Fitting a nanobody to a YhbY family RNA-binding protein

How does a binder grip a surface that offers little to hold? This site on a YhbY family RNA-binding protein is built around the end of a helix and the loop after it. Alanine and glycine provide small nonpolar patches and accessible backbone, while nearby acidic side chains are costly to bury without polar partners.

Target sequence: MLTGKQKRYLRSLAMTTKPLIQVGKNGLGDAFVAGVKDAIETRELVKISLLPTADDTPQEVADTLQAAIAGLEVAQIIGRTVIVYKQAEKSEHRRISLEVNAR

Starting nanobody: QVQLQESGGGLVQAGGSLRLSCAASAAVSSFKYVGWYRQAPGKERAAAAAAINGRQRYAADSVKGRFTISRDNAKNTVYLQMNSLKPEDTAVYYCAASYDANGRDRYWGQGTQVTVSS

Computed backbone of the complex, before any changes:
């Protein structure tokens, strides 16, 4: 479980993180979920932006990812952006989570 | 400390239905996260369907509209109703539950085999 201090750290990192994944008209299907799952394994913190053409809401993106990817946490929803965090499964991919756990 | 035990798997013909059960040693009404996962031969275990706060929020494209999570709080049991089964649904099915809506610190069952013949 993330503490308030850990969440504040993640939000501070997210301020300088560029969006890695975009949600468009095709929505939240398996390809989107798999893309997030793959990206978050190596990056641990992923910023997702919703294109103007997306029919989904940021909250729907967050809910879907939390349900689909166990251990994924929503660090922030701001505007049309969702920032998600997950400690990598493989220890060699853990970088941000090492800092999070130390706090 | 929570134990989960799946049951209800077996062999079923394509087009058939099965209901999987997951008996819990603790009150299922207390779980904020419930997921049903499956692992097909040669594949990684992946979420088939999941619910947060008692509402299904995710189903894989391949099972959408066919698989439904429910619970019976009186029996401390979570269910997966699987309809219109296909050979591609053949897998070991695991229930997972957590007191955390993000699914952290999940408890896992041991799995039940579902085999769908053509």
């Amino acid at each position: 479980m993330l503490t308030g201090k850990q969440k504040r750290y993640l939000r501070s990192l997210a301020m300088t993180t560029k969006p890695l994944i975009q949600v468009g008209k095709n929505g939240l299907g398996d390809a989107f979920v798999a893309g997030v799952k793959d990206a978050i394994e190596t990056r641990e913190l992923v910023k997702i932006s919703l294109l103007p053409t997306a029919d989904d809401t940021p909250q729907e993106v967050a809910d879907t990812l939390q349900a689909a990817i166990a251990g994924l946490e929503v660090a922030q929803i701001i505007g049309r952006t969702v920032i998600v965090y997950k400690q990598a499964e493989k220890s060699e991919h853990r970088r941000i989570s090492l800092e999070v756990n130390a706090r | 400390q929570v134990q989960l035990q799946e049951s209800g798997g077996g062999l079923v013909q394509a087009g058939g239905s099965l209901r999987l059960s997951c008996a819990a040693s603790a009150a299922v009404s207390s779980f904020k996260y419930v997921g049903w996962y499956r692992q097909a031969p040669g594949k990684e275990r992946a979420a088939a369907a999941a619910a947060i706060n008692g509402r299904q929020r995710y189903a894989a494209d391949s099972v959408k509209g066919r698989f439904t999570i429910s619970r019976d709080n009186a029996k401390n049991t979570v269910y997966l109703q699987m309809n219109s089964l296909k050979p591609e649904d053949t897998a070991v099915y695991y229930c997972a539950a957590s007191y955390d809506a993000n699914g952290r610190d999940r408890y896992w069952g041991q799995g039940t085999q579902v085999t769908v013949s053509s």

All structures, and all verdicts on whether binding rises, falls or holds, are computed rather than measured. Numbering runs sequentially along each chain, following no antibody scheme. Each variant makes one substitution in the running best, which at first is the starting nanobody.

Problem 1. In CDR2, the binder's I52 rests against target Q66 and A67. How does I52L affect the predicted favourability of binding?

Solution. It goes up greatly, and the variant becomes the running best. Leucine keeps both contacts and adds target D63, perhaps because branching farther from the backbone suits this helix. Elsewhere, binder N102 gains contact with target G71 but loses a hydrogen bond to Q66. Binder Y33 loses its hydrogen bond to target A67, and binder R106 eases off target A70.

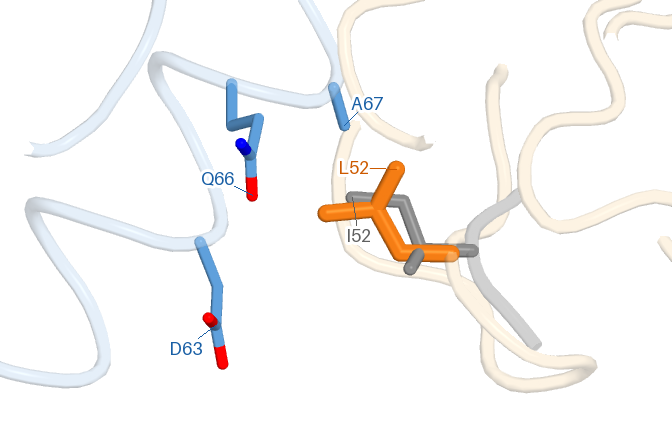
I52L, with the old side chain gray, the new one orange, and target D63, Q66 and A67 blue. Dashes in these pictures mark polar contacts in a single prediction; the text goes by what most predictions agree on, which may be fewer bonds.

Problem 2. Binder R57 forms a salt bridge with target D63, and its backbone hydrogen-bonds to T64. Does R57T retain less predicted affinity than the running best?

Solution. Yes, far less. The variant cannot be placed reliably on the target. A short, beta-branched threonine may be unable to lie along D63.

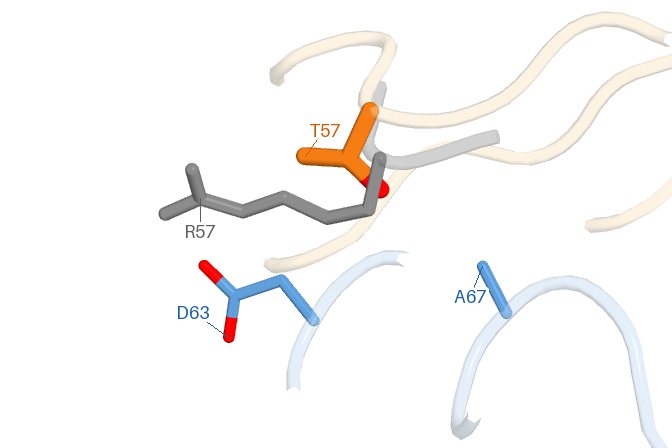
R57T beside target D63 and A67.

Problem 3. Binder L52 touches target D63, Q66 and A67. Is L52F worth synthesizing for tighter binding?

Solution. No, it is predicted to bind much worse. No dependable complex emerges, and a rigid ring is plausibly too bulky here.

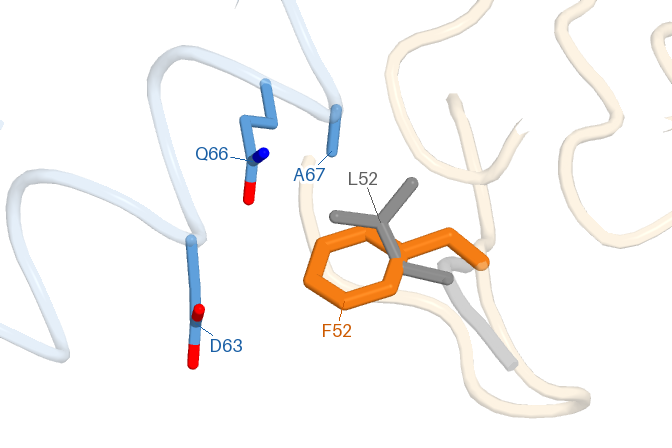
L52F with target D63, Q66 and A67.

Problem 4. In CDR3, binder N102 pairs backbone to backbone with target G71 and hydrogen-bonds to E73. What does N102Y do to binding?

Solution. Computed favourability drops sharply. Tyrosine keeps the backbone pairing and touches target M1, Q66 and E73, but the hydrogen bond to E73 disappears. Extra contact apparently cannot repay a carboxylate for losing its partner.

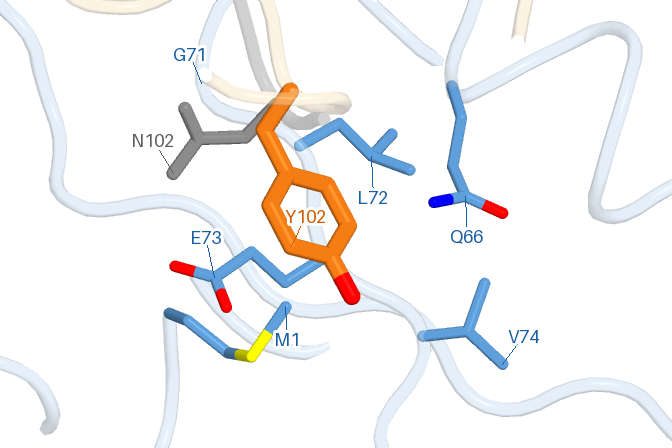
N102Y among target M1, Q66, G71 and E73.

Problem 5. Binder L52 spans target D63, Q66 and A67. Is L52V expected to retain less affinity than the running best?

Solution. Yes, much less is predicted, and the binding geometry becomes uncertain. Valine is shorter and, like isoleucine, beta-branched, which suggests that leucine's shape matters more than hydrophobicity alone.

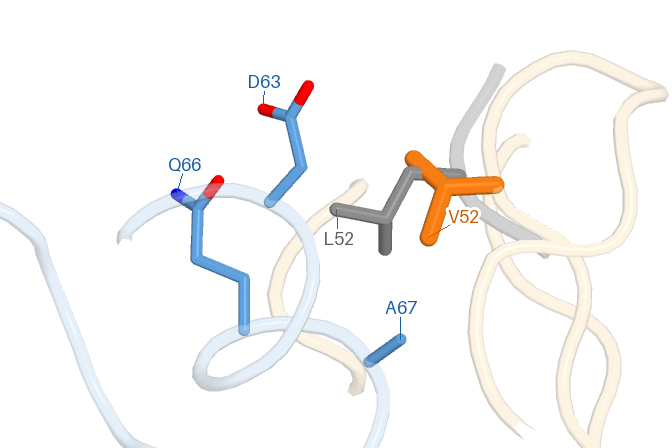
L52V facing target D63, Q66 and A67.

Problem 6. Binder A50, in CDR2, sits against target A67. Is A50L worth making to tighten binding?

Solution. No, modelled binding is far weaker, with no trustworthy arrangement of the two chains. Where two alanines meet, there is probably no room for leucine.

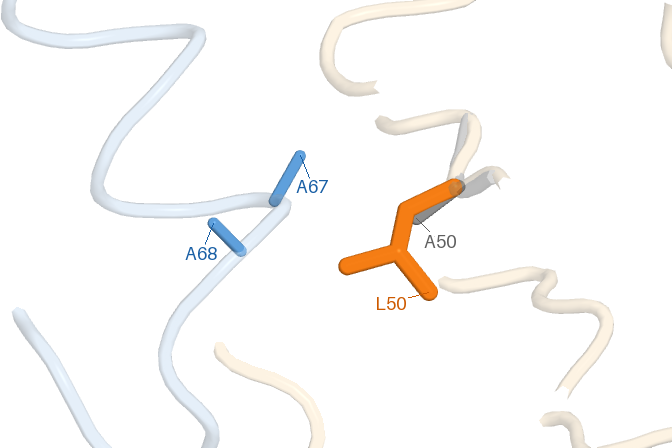
A50L overlaid on the earlier design's pose, with target A67 and A68.

Problem 7. Binder R106, in CDR3, only grazes target A70. How does R106H affect the favourability of binding?

Solution. It falls steeply in the prediction. Histidine grazes A70 too, while binder L52 loses contact with target Q66. These small changes hardly explain so large a loss.

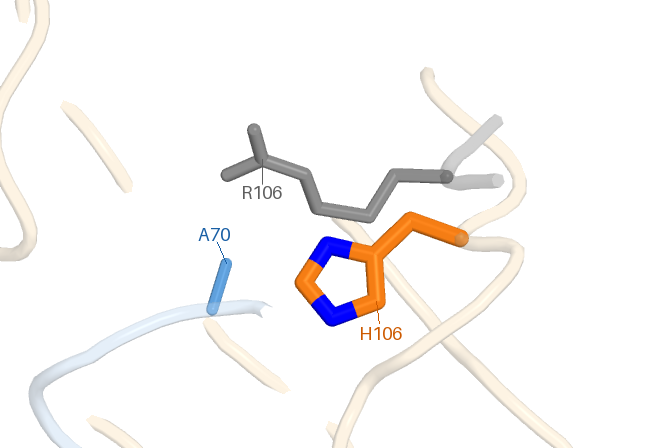
R106H near target A70.

Problem 8. R106F puts a nonpolar ring in place of that same arginine at the edge of target A70. Does it retain less predicted affinity than the running best?

Solution. Yes, far less. Phenylalanine finds no lasting contact, although binder Y33 regains its hydrogen bond to the backbone of target A67. Arginine's charge may help at a distance on this acidic site, but the contacts leave the cause open.

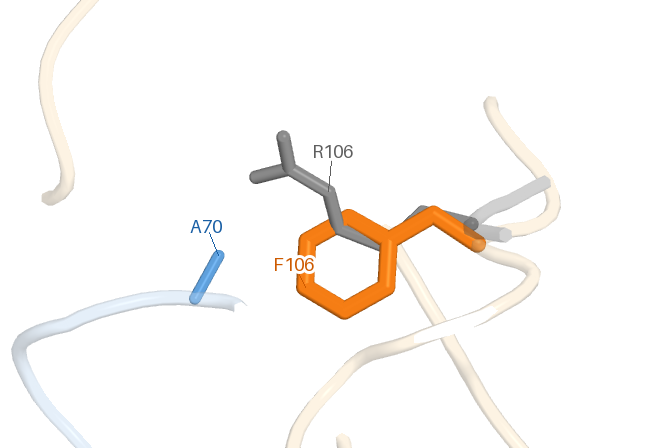
R106F near target A70.

Problem 9. Binder Y58, in CDR2, lies over target A67 and A68. Does Y58G merit synthesis if the goal is tighter binding?

Solution. No, it is expected to bind far worse, and no clear bound structure emerges. Removing the side chain presumably uncovers both alanines and loosens the binder's backbone.

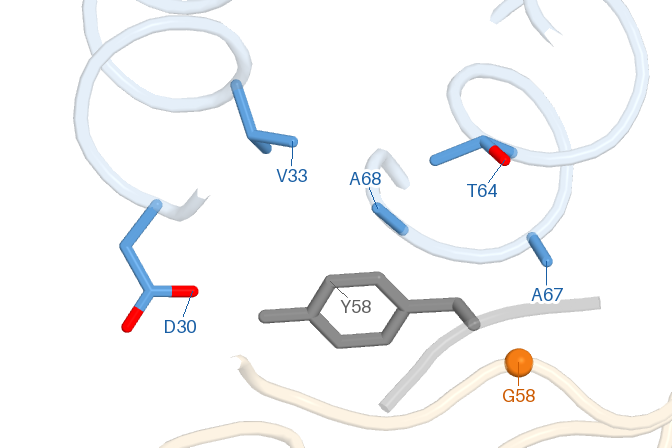
Y58G overlaid on the earlier design's pose, with target D30, A67 and A68.

Problem 10. Y58L trades the ring covering target A67 and A68 for an aliphatic side chain. How does binding respond?

Solution. Predicted favourability goes down greatly, and the nanobody's placement is unresolved. Leucine may lack the reach and flat face needed to cover these methyl groups.

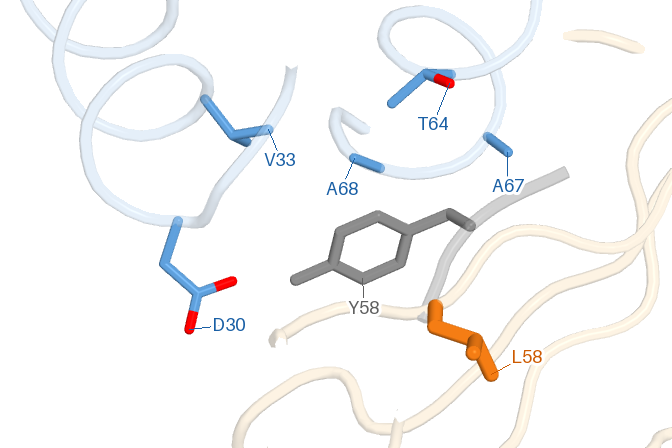
Y58L overlaid on the earlier design's pose, with target D30, A67 and A68.

Problem 11. Binder A50 presents a methyl group to target A67. Does A50S retain less predicted affinity than the running best?

Solution. Yes, it retains less. Serine keeps the contact and hydrogen-bonds to the backbone of A67, while binder R104 gains contact with target E73. Stripping water from the hydroxyl may cost more than the new bond returns.

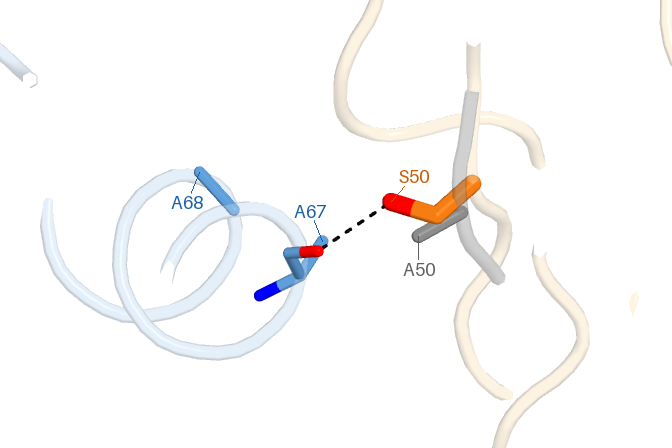
A50S beside target A67 and A68.

Problem 12. Binder G103, in CDR3, just brushes target A70. Is G103L worth synthesizing for a tighter grip?

Solution. No, computed binding is much worse. Without a reliable structure the cause is uncertain, but a branched, purely nonpolar side chain may sit poorly beside the polar backbone at the helix end.

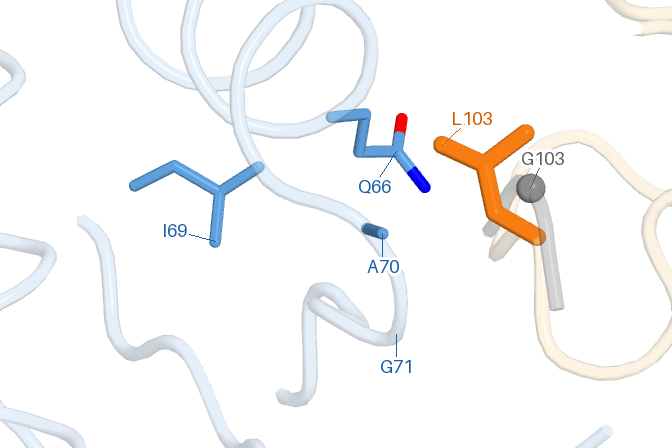
G103L with target Q66, I69, A70 and G71.

Problem 13. Binder A101, in CDR3, makes only glancing contact with target Q66. How does A101R affect the favourability of binding?

Solution. It is predicted to go up, so R101 joins L52 in the running best. Arginine forms a salt bridge with target D63 and lies against Q66, hydrogen-bonding to it. Its length and charge probably explain the gain. Binder D100 also acquires a hydrogen bond to the backbone of target M1, though it nears the like-charged E73.

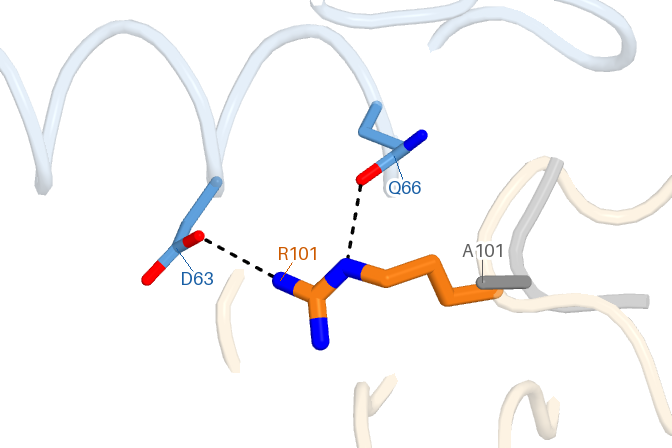
A101R with target D63 and Q66.

Problem 14. Binder R104, in CDR3, now only skims target M1 and G71. Does R104M retain less predicted affinity than the running best?

Solution. No, it holds more, and M104 is carried forward. Methionine settles against target A70 and G71, where a flexible nonpolar chain seems better suited than a charged one.

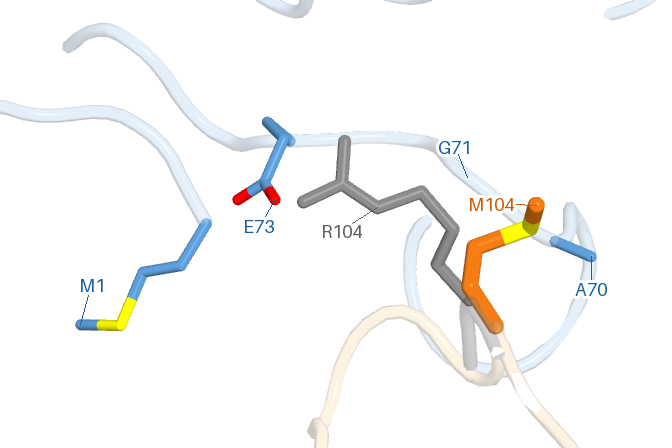
R104M among target M1, A70, G71 and E73.

Problem 15. Binder K32, in CDR1, has no persistent contact with the target. Is K32R worth making for tighter binding?

Solution. Probably not, since predicted binding is about the same, and K32 stays. Arginine finds no steady partner either and preserves the charge, which likely explains the indifference.

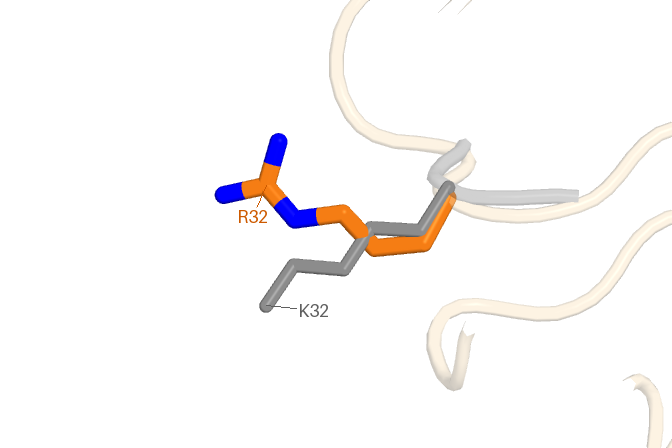
K32R, with no target residue close enough to draw.

Problem 16. Binder G103 still lightly touches target A70. What does G103H do to the favourability of binding?

Solution. It rises in the prediction, and H103 enters the running best. Histidine hydrogen-bonds to the backbone of target Q66 and A67 and leans on A70. Leucine's side chain cannot make such bonds, which may explain the contrast, although it was tried before binder positions 101 and 104 changed.

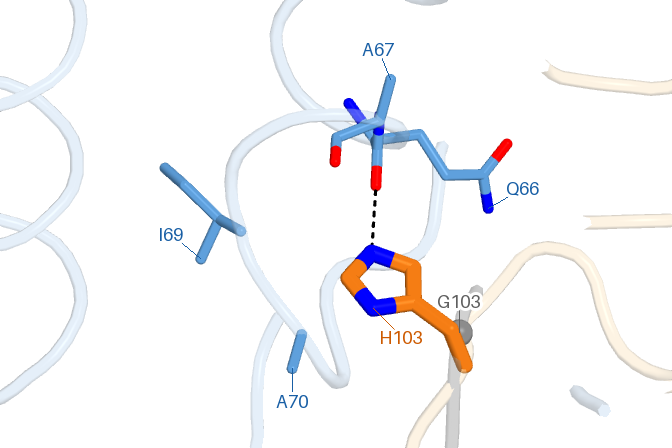
G103H with target Q66, A67, I69 and A70.

Problem 17. Binder Y33, in CDR1, rests on target A67. Does Y33N retain less modelled affinity than the running best?

Solution. Yes, far less. Asparagine hydrogen-bonds to the backbone of target Q66 but gives up A67. Binder Y58 also leaves A67 and meets target V33, while binder D100 moves away from target E73. Losing the aromatic cover over A67 is the likely cost.

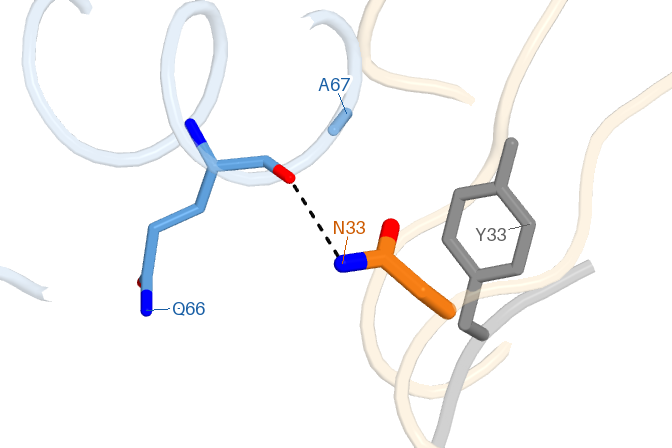
Y33N beside target Q66 and A67.

Problem 18. Binder Y58 covers target A67 and A68 and by now also hydrogen-bonds to D30. Is Y58P worth synthesizing to strengthen binding?

Solution. No, it is predicted to bind far worse, with no convincing bound geometry. Proline lacks both the aromatic face and the hydroxyl, and may distort the backbone.

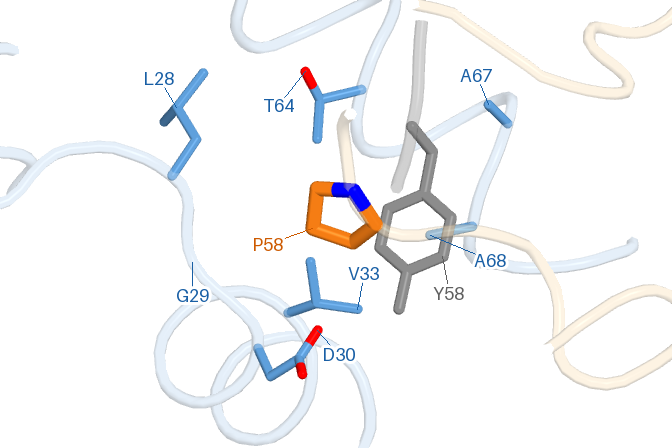
Y58P with target D30, V33, T64, A67 and A68.

Problem 19. Binder R57 lies along target D63 in a salt bridge, its backbone bonded to T64. How does R57Q affect the favourability of binding?

Solution. It is essentially unaffected in the prediction, so R57 stays. Glutamine loses the salt bridge but keeps the D63 contact and the backbone hydrogen bond. Compared with threonine, this suggests that reach matters more than charge, though binder R101, absent then, may now compensate at D63.

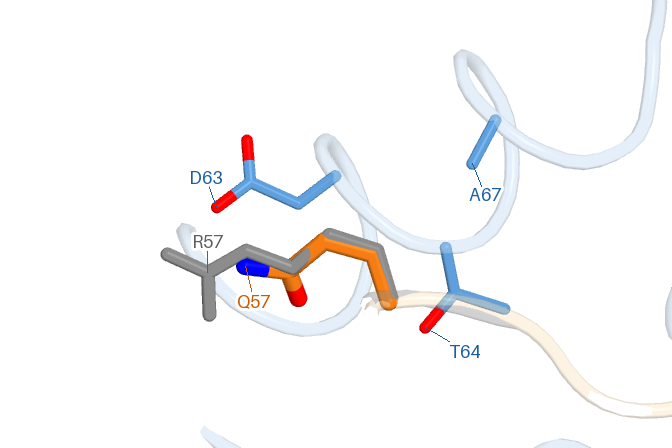
R57Q with target D63, T64 and A67.

The best design overall carries I52L, A101R, G103H and R104M, and is predicted to bind far better than the starting nanobody.

Final sequence: QVQLQESGGGLVQAGGSLRLSCAASAAVSSFKYVGWYRQAPGKERAAAAAALNGRQRYAADSVKGRFTISRDNAKNTVYLQMNSLKPEDTAVYYCAASYDRNHMDRYWGQGTQVTVSS

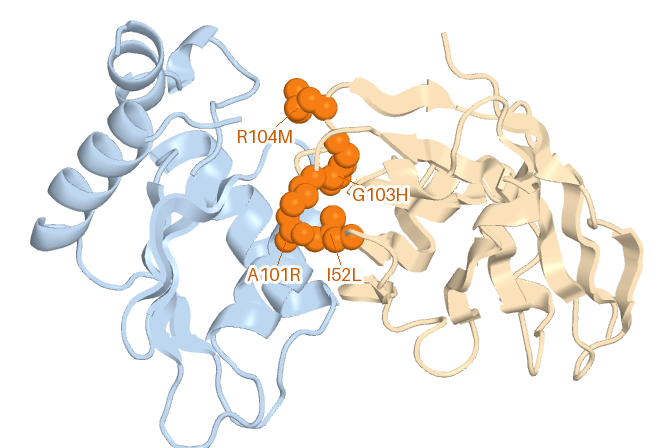
The final complex, with the target pale blue, the binder pale orange and the substituted side chains as orange spheres.

The predictions favor a close nonpolar fit around target A67, made by binder tyrosines at 33 and 58, a small alanine at 50 and leucine at 52. Beside it, target D63 suits long polar side chains from the binder: arginine at 101, and arginine or glutamine at 57. The rest of CDR3 does best with asparagine at 102 for target G71 and E73, histidine at 103 for the backbone at the helix end, and methionine at 104 for target A70 and G71. The binder's framework D61 meets target G29 and D30, but its contribution is untested.

The predictions disfavor removing either tyrosine ring, adding bulk or a hydroxyl at binder position 50, reshaping leucine 52, and placing threonine at 57, tyrosine at 102 or leucine at 103. They also favor keeping binder R106, so a residue with little visible contact should not be assumed free to change.